Client: The target is a tetratricopeptide repeat protein from Gammaproteobacteria.

Target sequence: MRTRINEAILLRKRGSHKESRQLLRTVLANSFYAASAHLNIAWSYDNEGKEQQAIEHYRLALKGPLSPNERFDALFGLASTYRSLGCYEDALDYFQQTITEFPSNLETQPFYAMCLYPFNLKMQVSISENYP

Starting binder: DDDSDDIKKEIFRFFDKLLLKKIREYIEYAEEKGGKVTEEELKEFLEKVKEEVKEELEKKFPSLDKKTVEEIVKQFEELFLIAVEIIKKRLGR

A model of the two together, with the target as the first chain:
Amino acid sequence: MRTRINEAILLRKRGSHKESRQLLRTVLANSFYAASAHLNIAWSYDNEGKEQQAIEHYRLALKGPLSPNERFDALFGLASTYRSLGCYEDALDYFQQTITEFPSNLETQPFYAMCLYPFNLKMQVSISENYP
Amino acid sequence: DDDSDDIKKEIFRFFDKLLLKKIREYIEYAEEKGGKVTEEELKEFLEKVKEEVKEELEKKFPSLDKKTVEEIVKQFEELFLIAVEIIKKRLGR
């Protein structure tokens, strides 16, 4: 099961997102690995910009057993995905939960601050002009 | 189903992942220095970060024009420096 998750991670990094998710779905019946598989499915959807599907799988991952590093990644990922959608209240809530559970992970603080201010407006305009 | 919107979202997600990575690298660097990073050391670290961000963006998104890459790097620098100030404050300096 861990080997399949590792293969799915490699598939995702190569851009083979559908294949990665198909492999991860074969892991979901195993209660010990299902949460980790959901986390990796969520990352795959995030990399494709499919935020609603990513959110569903982050939530499923958080219902099961995750290592501390995996739990941080799930909470942070969920918060970041809400921020990408412009759902700033949800993003702030999950960034705050991430800070509460992982207070020594200082890297979360700037992302919480970014939800309070629209830092990316000029970058958004430039990117939009590149991809009309 | 608009592939143009998907690639824009990919760029924003990549930006955030790269920012998280570089903030983590800075935290390790600052801890290695005993929490005493000089302005000159920060400037040198930041210039390396900006070069790496530019290279990663051009590699991952070769269709981005030069002006857009420069704007993304500028925004990255601004957010990174805000992150440095927050980290200094939290480390109790």

Consultant: Every structure and binding effect discussed here is predicted rather than measured.

Client: What happens in the first round, with p.Ile23Pro and p.Leu64Arg in the binder?

Consultant: The predicted loss is large. Ile23 originally rests against target Glu107 and Pro110, and loop residue Leu64 against target Asn130 and Tyr131; the variant has no reliable placement. Proline may disrupt the first helix, although the arginine could also contribute.

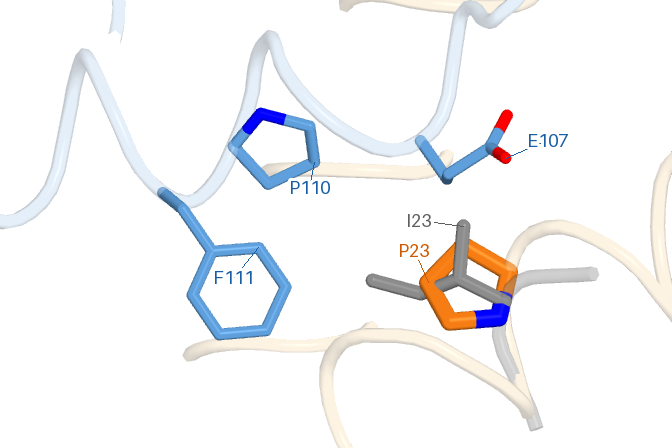
Here p.Ile23Pro is overlaid on the earlier pose, with the old side chain gray, the new orange, and target Glu107, Pro110 and Phe111 blue. Each close-up shows one of several predicted models, with close polar atoms joined by dashes; the text counts only contacts that most of the models share.

Client: What about p.Phe12Ile with p.Leu79Met?

Consultant: The modelled interface improves greatly, making this the incumbent. The binder shifts, and position 12 in its first helix trades target Met123, Gln124 and Ile127 for Ser84 and Leu121. Met79, in the third helix, keeps leucine's contacts with target Met114 and Phe119. Binder Arg13 now reaches target Glu51 and Thr81. Removing the bulky ring may permit this seating, but neither mutation is tested alone.

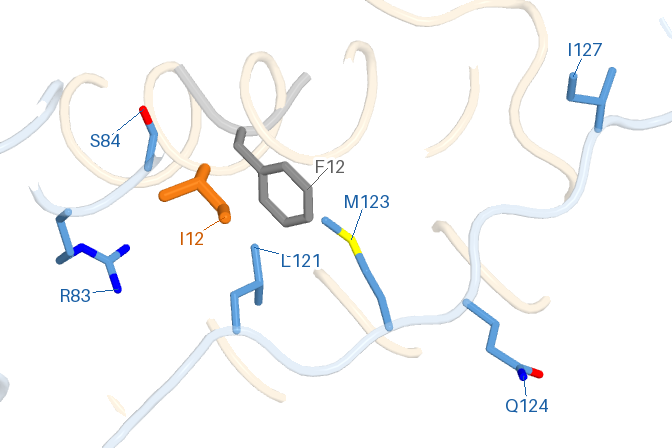
Binder p.Phe12Ile appears with target Ser84, Leu121, Met123, Gln124 and Ile127.

Client: How do p.Leu20Val and p.Leu64Arg fare?

Consultant: Their predicted effect is strongly negative, with no dependable binding arrangement. In the incumbent, Leu20 nestles among target Phe72, Phe76, Glu107 and Phe111, while Leu64 only grazes the target. Valine may be too short for that largely aromatic patch, but p.Leu64Arg, shared with the first round, is also suspect.

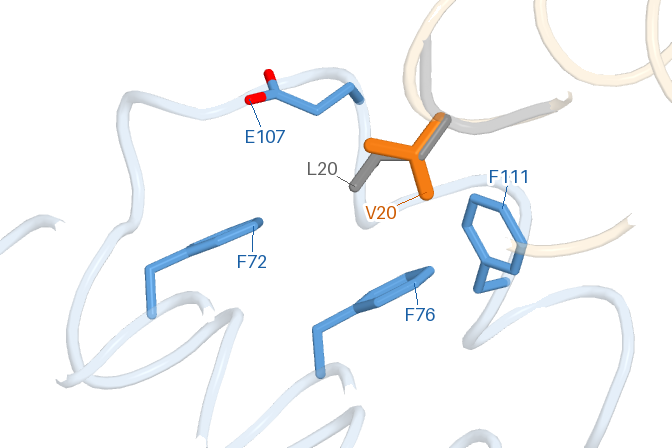
Overlaid on the earlier pose, p.Leu20Val is shown with target Phe72, Phe76, Glu107 and Phe111.

Client: And p.Arg24Tyr with p.Glu71Trp?

Consultant: The modelled interface deteriorates sharply, and the binder's position becomes uncertain. Tyrosine cannot reproduce Arg24's salt bridge to target Glu107. Glu71, in the third helix, merely brushes target Lys122, so the missing bridge is a plausible cause, though tryptophan's bulk may matter too.

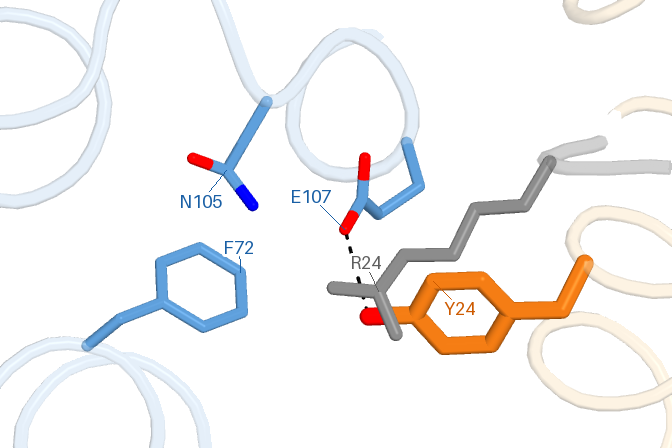
Target Phe72, Asn105 and Glu107 are drawn around p.Arg24Tyr.

Client: What comes of p.Leu20Tyr and p.Asp65Glu?

Consultant: A predicted loss. Tyr20 retains target Phe76, Glu107 and Phe111 but loses Phe72. In the binder's loop, Asp65's backbone hydrogen bond to target Ser126 disappears, and Glu65 finds no lasting partner. Either change could be responsible.

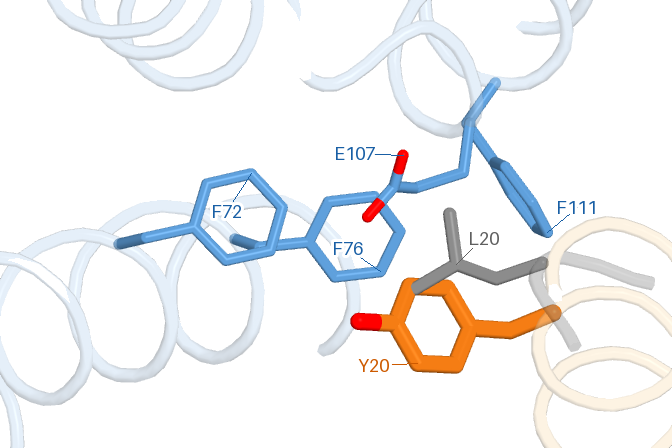
Binder p.Leu20Tyr appears beside target Phe72, Phe76, Glu107 and Phe111.

Client: How about p.Ile7Thr and p.Leu19Val?

Consultant: The prediction is essentially unchanged, so the incumbent stays. Thr7 gives up isoleucine's contact with target Val125, while Val19 still meets target Phe111, suggesting that a smaller hydrophobic residue can serve there. A new salt bridge between binder Lys9 and target Glu51 may offset lost packing.

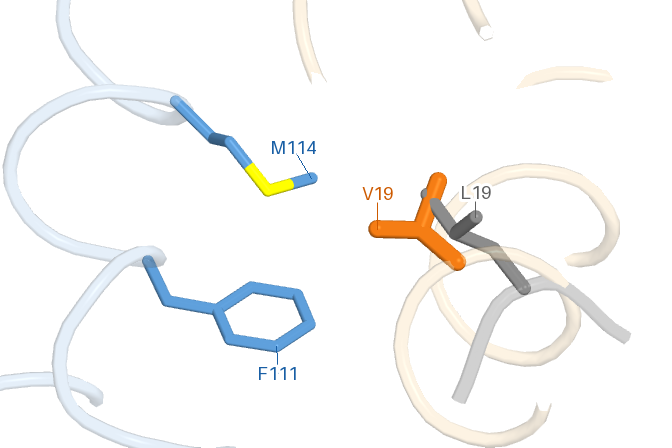
Target Phe111 and Met114 accompany p.Leu19Val.

Client: What do p.Phe15Ile and p.Asp16Ser do?

Consultant: They bring a large predicted loss, and no convincing pose emerges. In the incumbent's first helix, Phe15 touches target Leu121, while Asp16 forms a salt bridge with target Arg83 and a hydrogen bond with Ser80. Serine lacks the charge for that bridge, and isoleucine lacks the broad ring; their effects cannot be separated here.

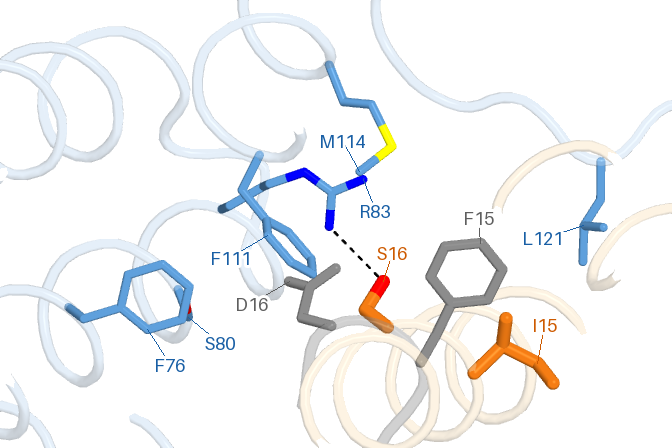
Both p.Phe15Ile and p.Asp16Ser are shown with target Ser80, Arg83, Phe111 and Leu121.

Client: Where do p.Ile27Arg and p.Ser63Leu lead?

Consultant: The modelled interface deteriorates badly. Arg27 gains a salt bridge to target Glu107 but sacrifices isoleucine's packing against Leu106 and Glu107. Binder position 63 exchanges contact with target Ile127 and a backbone hydrogen bond to Ser128 for contact with Tyr131. The added charge pair apparently cannot make up for what is lost.

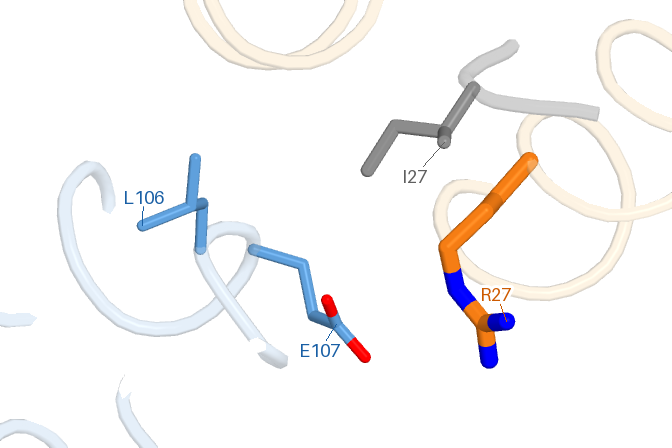
Binder p.Ile27Arg is drawn with target Leu106 and Glu107.

Client: What if p.Ile12Val accompanies p.Leu20Tyr?

Consultant: The predicted effect is negative. Val12 keeps target Leu121 but loses Ser84, and Tyr20 holds only target Phe76 and Phe111. Both rounds with Tyr20 lose target Phe72, hinting that the larger, hydroxyl-bearing ring suits this patch less well than leucine.

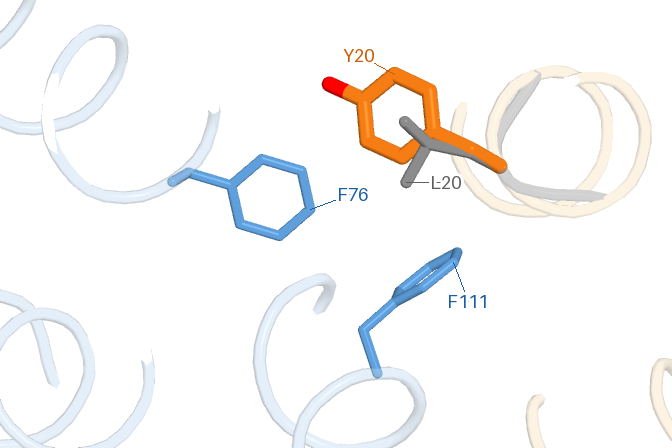
With the old binder overlaid on the new pose, p.Leu20Tyr appears beside target Phe76 and Phe111.

Client: And p.Asp6Lys with p.Lys9Arg?

Consultant: This round yields a predicted gain, and both mutations enter the incumbent. Early in the first helix, Asp6 has no stable partner, whereas Lys6 hydrogen-bonds to the backbone of target Glu48 and touches Gly49. Arg9 preserves lysine's packing against target Ser84 and Leu85 and adds a salt bridge to Glu51. More positive charge plausibly suits this acidic region.

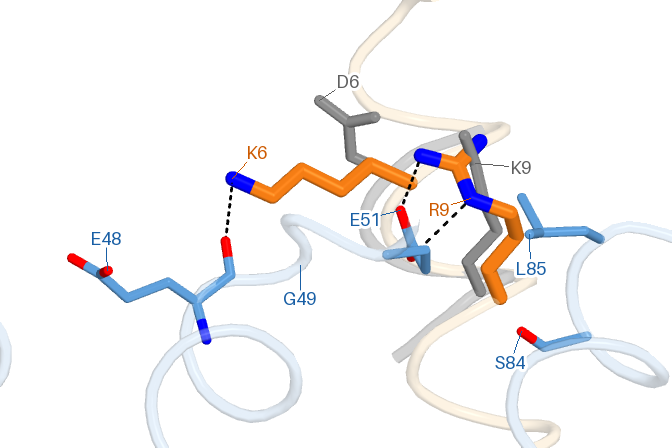
Target Glu48, Gly49, Glu51, Ser84 and Leu85 are shown with p.Asp6Lys and p.Lys9Arg.

Client: What follows from p.Arg13Asn and p.Leu20Phe?

Consultant: A steep predicted loss. Arg13 forms salt bridges with target Asp46 and Glu51 and a hydrogen bond with Ser84; the short, neutral Asn13 hardly reaches the surface. Phe20 keeps all of leucine's partners, which points toward position 13, although binder Asp16 and Arg24 also lose packing.

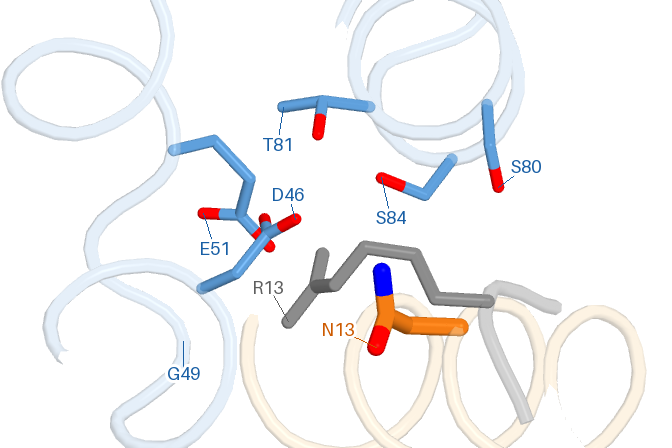
Binder p.Arg13Asn appears with target Asp46, Glu51, Thr81 and Ser84.

Client: How do p.Ile12Val and p.Glu71Arg compare with the incumbent?

Consultant: Their predicted effect is about neutral, and neither is kept. Val12 maintains contact with target Ser84 and adds Arg83, while binder position 71 goes from skimming target Lys122 to having no regular partner. This tolerance of valine suggests that tyrosine accounts for the loss in their earlier pairing.

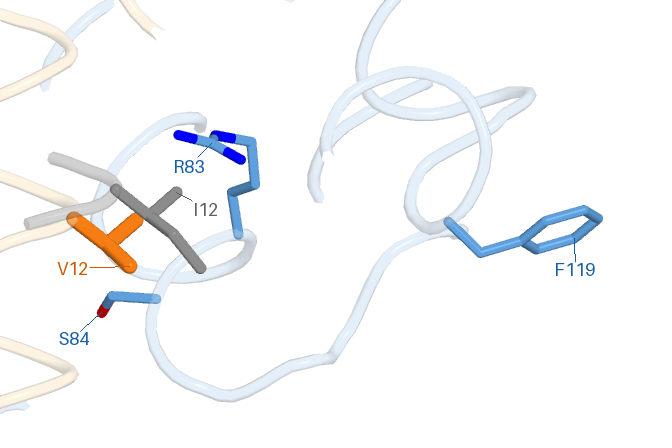
Target Arg83, Ser84 and Phe119 are drawn near p.Ile12Val.

Client: What about p.Arg24Leu and p.Ile27Trp?

Consultant: The modelled interface deteriorates markedly. Leu24 still touches target Glu107 but cannot form the salt bridge, and position 27 moves from that glutamate to target Asn105 and Leu106. Third-helix contacts with target Gln109 and Pro110 are also lost. Both the missing charge and the added bulk may contribute.

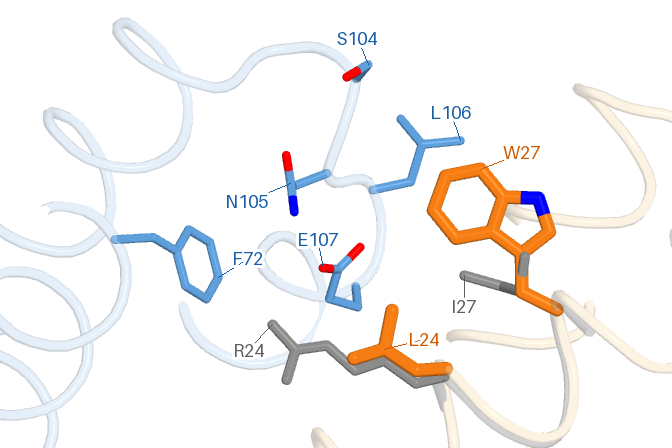
Together, p.Arg24Leu and p.Ile27Trp appear with target Asn105, Leu106 and Glu107.

Client: And p.Ile11Ser with p.Arg90Ala?

Consultant: The predicted effect is heavily negative. Ser11 loses isoleucine's hydrophobic contact with target Met123. Late in the third helix, Ala90 scarcely reaches target Leu106 and lacks arginine's hydrogen bond to Gln109. The binder shifts, perhaps because two separate supports shrink at once.

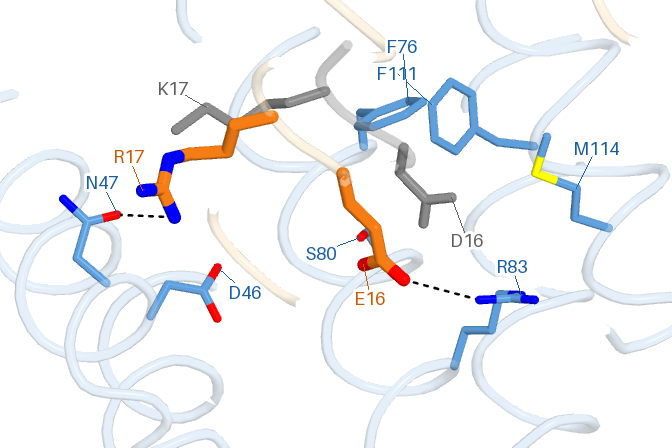
Binder p.Arg90Ala is shown beside target Leu106 and Gln109.

Client: What is the outcome for p.Asp16Glu and p.Lys17Arg?

Consultant: There is a predicted loss. Glu16 preserves the bridge to target Arg83 but loses aspartate's hydrogen bond to Ser80 and packing against Phe76 and Phe111. Arg17, unlike lysine, hydrogen-bonds to target Asn47, yet binder Arg9 loses packing. Length, as well as charge, seems to matter at position 16.

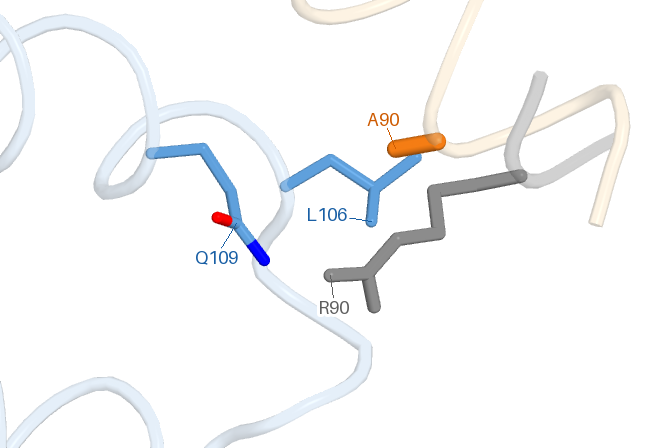
Target Asn47, Phe76, Ser80, Arg83 and Phe111 accompany p.Asp16Glu and p.Lys17Arg.

Client: How does the round with p.Arg9Ile and p.Arg13Tyr go?

Consultant: It produces a large predicted loss. Ile9 keeps arginine's neighbours without bridging to target Glu51. Tyr13 hydrogen-bonds to target Asp46 but forms no salt bridges, and the binder repositions. Neutral side chains appear to be poor substitutes opposite these carboxylates.

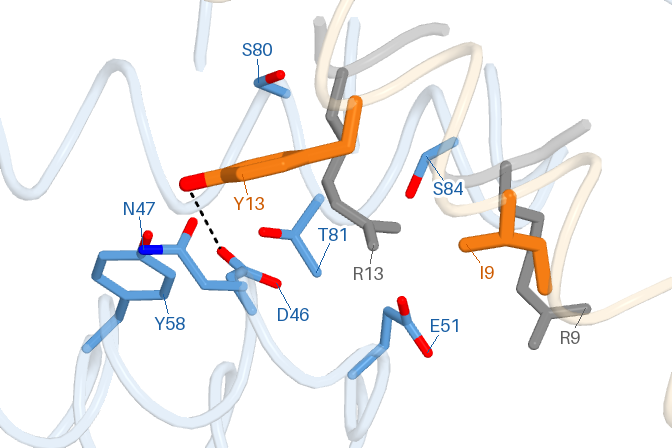
Both p.Arg9Ile and p.Arg13Tyr are drawn with target Asp46, Glu51, Thr81 and Ser84.

Client: What happens with p.Arg13Lys and p.Thr68Val?

Consultant: The modelled interface improves, and both are kept. Lys13 preserves the salt bridges to target Asp46 and Glu51, consistent with charge being the key requirement. In the third helix, Thr68 only grazes target Met123 and Ser126, whereas Val68 rests against target Asn130. The pose shifts, bringing binder Ile7 and Lys8 onto target Tyr131. Neither mutation can claim the gain alone.

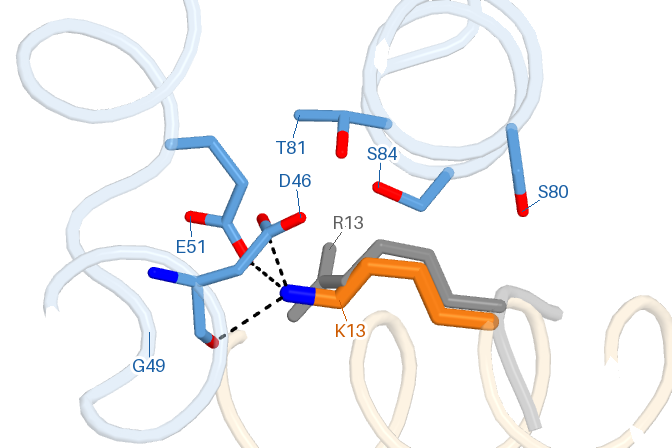
Binder p.Arg13Lys appears with target Asp46, Glu51, Thr81 and Ser84.

Client: Which design is best overall?

Consultant: This incumbent, with a large predicted gain over the start and a confidently modelled interface. It carries p.Asp6Lys, p.Lys9Arg, p.Phe12Ile, p.Arg13Lys, p.Thr68Val and p.Leu79Met.

Final binder: DDDSDKIKREIIKFFDKLLLKKIREYIEYAEEKGGKVTEEELKEFLEKVKEEVKEELEKKFPSLDKKVVEEIVKQFEEMFLIAVEIIKKRLGR

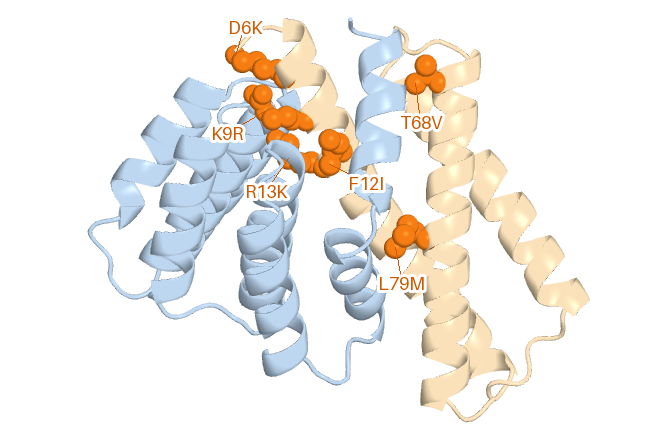
The whole complex shows the target in pale blue and the binder in pale orange, with side chains changed from the start as orange spheres.

Client: So what does this target want from a binder?

Consultant: The predictions favor a first helix that matches charges and fits closely, though paired mutations make individual preferences tentative. Binder positions 9 and 13 suit long, positive side chains facing the target's acidic Asp46 and Glu51 patch. Asp16 fits target Ser80 and Arg83, and Arg24 pairs with target Glu107. Between them, moderate hydrophobic residues are favored: isoleucine or valine at 12, and Leu20 against target Phe72, Phe76 and Phe111. Further support comes from the binder's loop and Val68 around target Asn130, Met79 against target Met114 and Phe119, and Arg90 against target Leu106.

The predictions disfavor designs that neutralize binder positions 9, 13, 16 or 24, lengthen Asp16, put tyrosine at 20, enlarge Ile27, or trim Ile11 and Arg90 together. They also argue for caution with proline in the first helix and arginine at 64.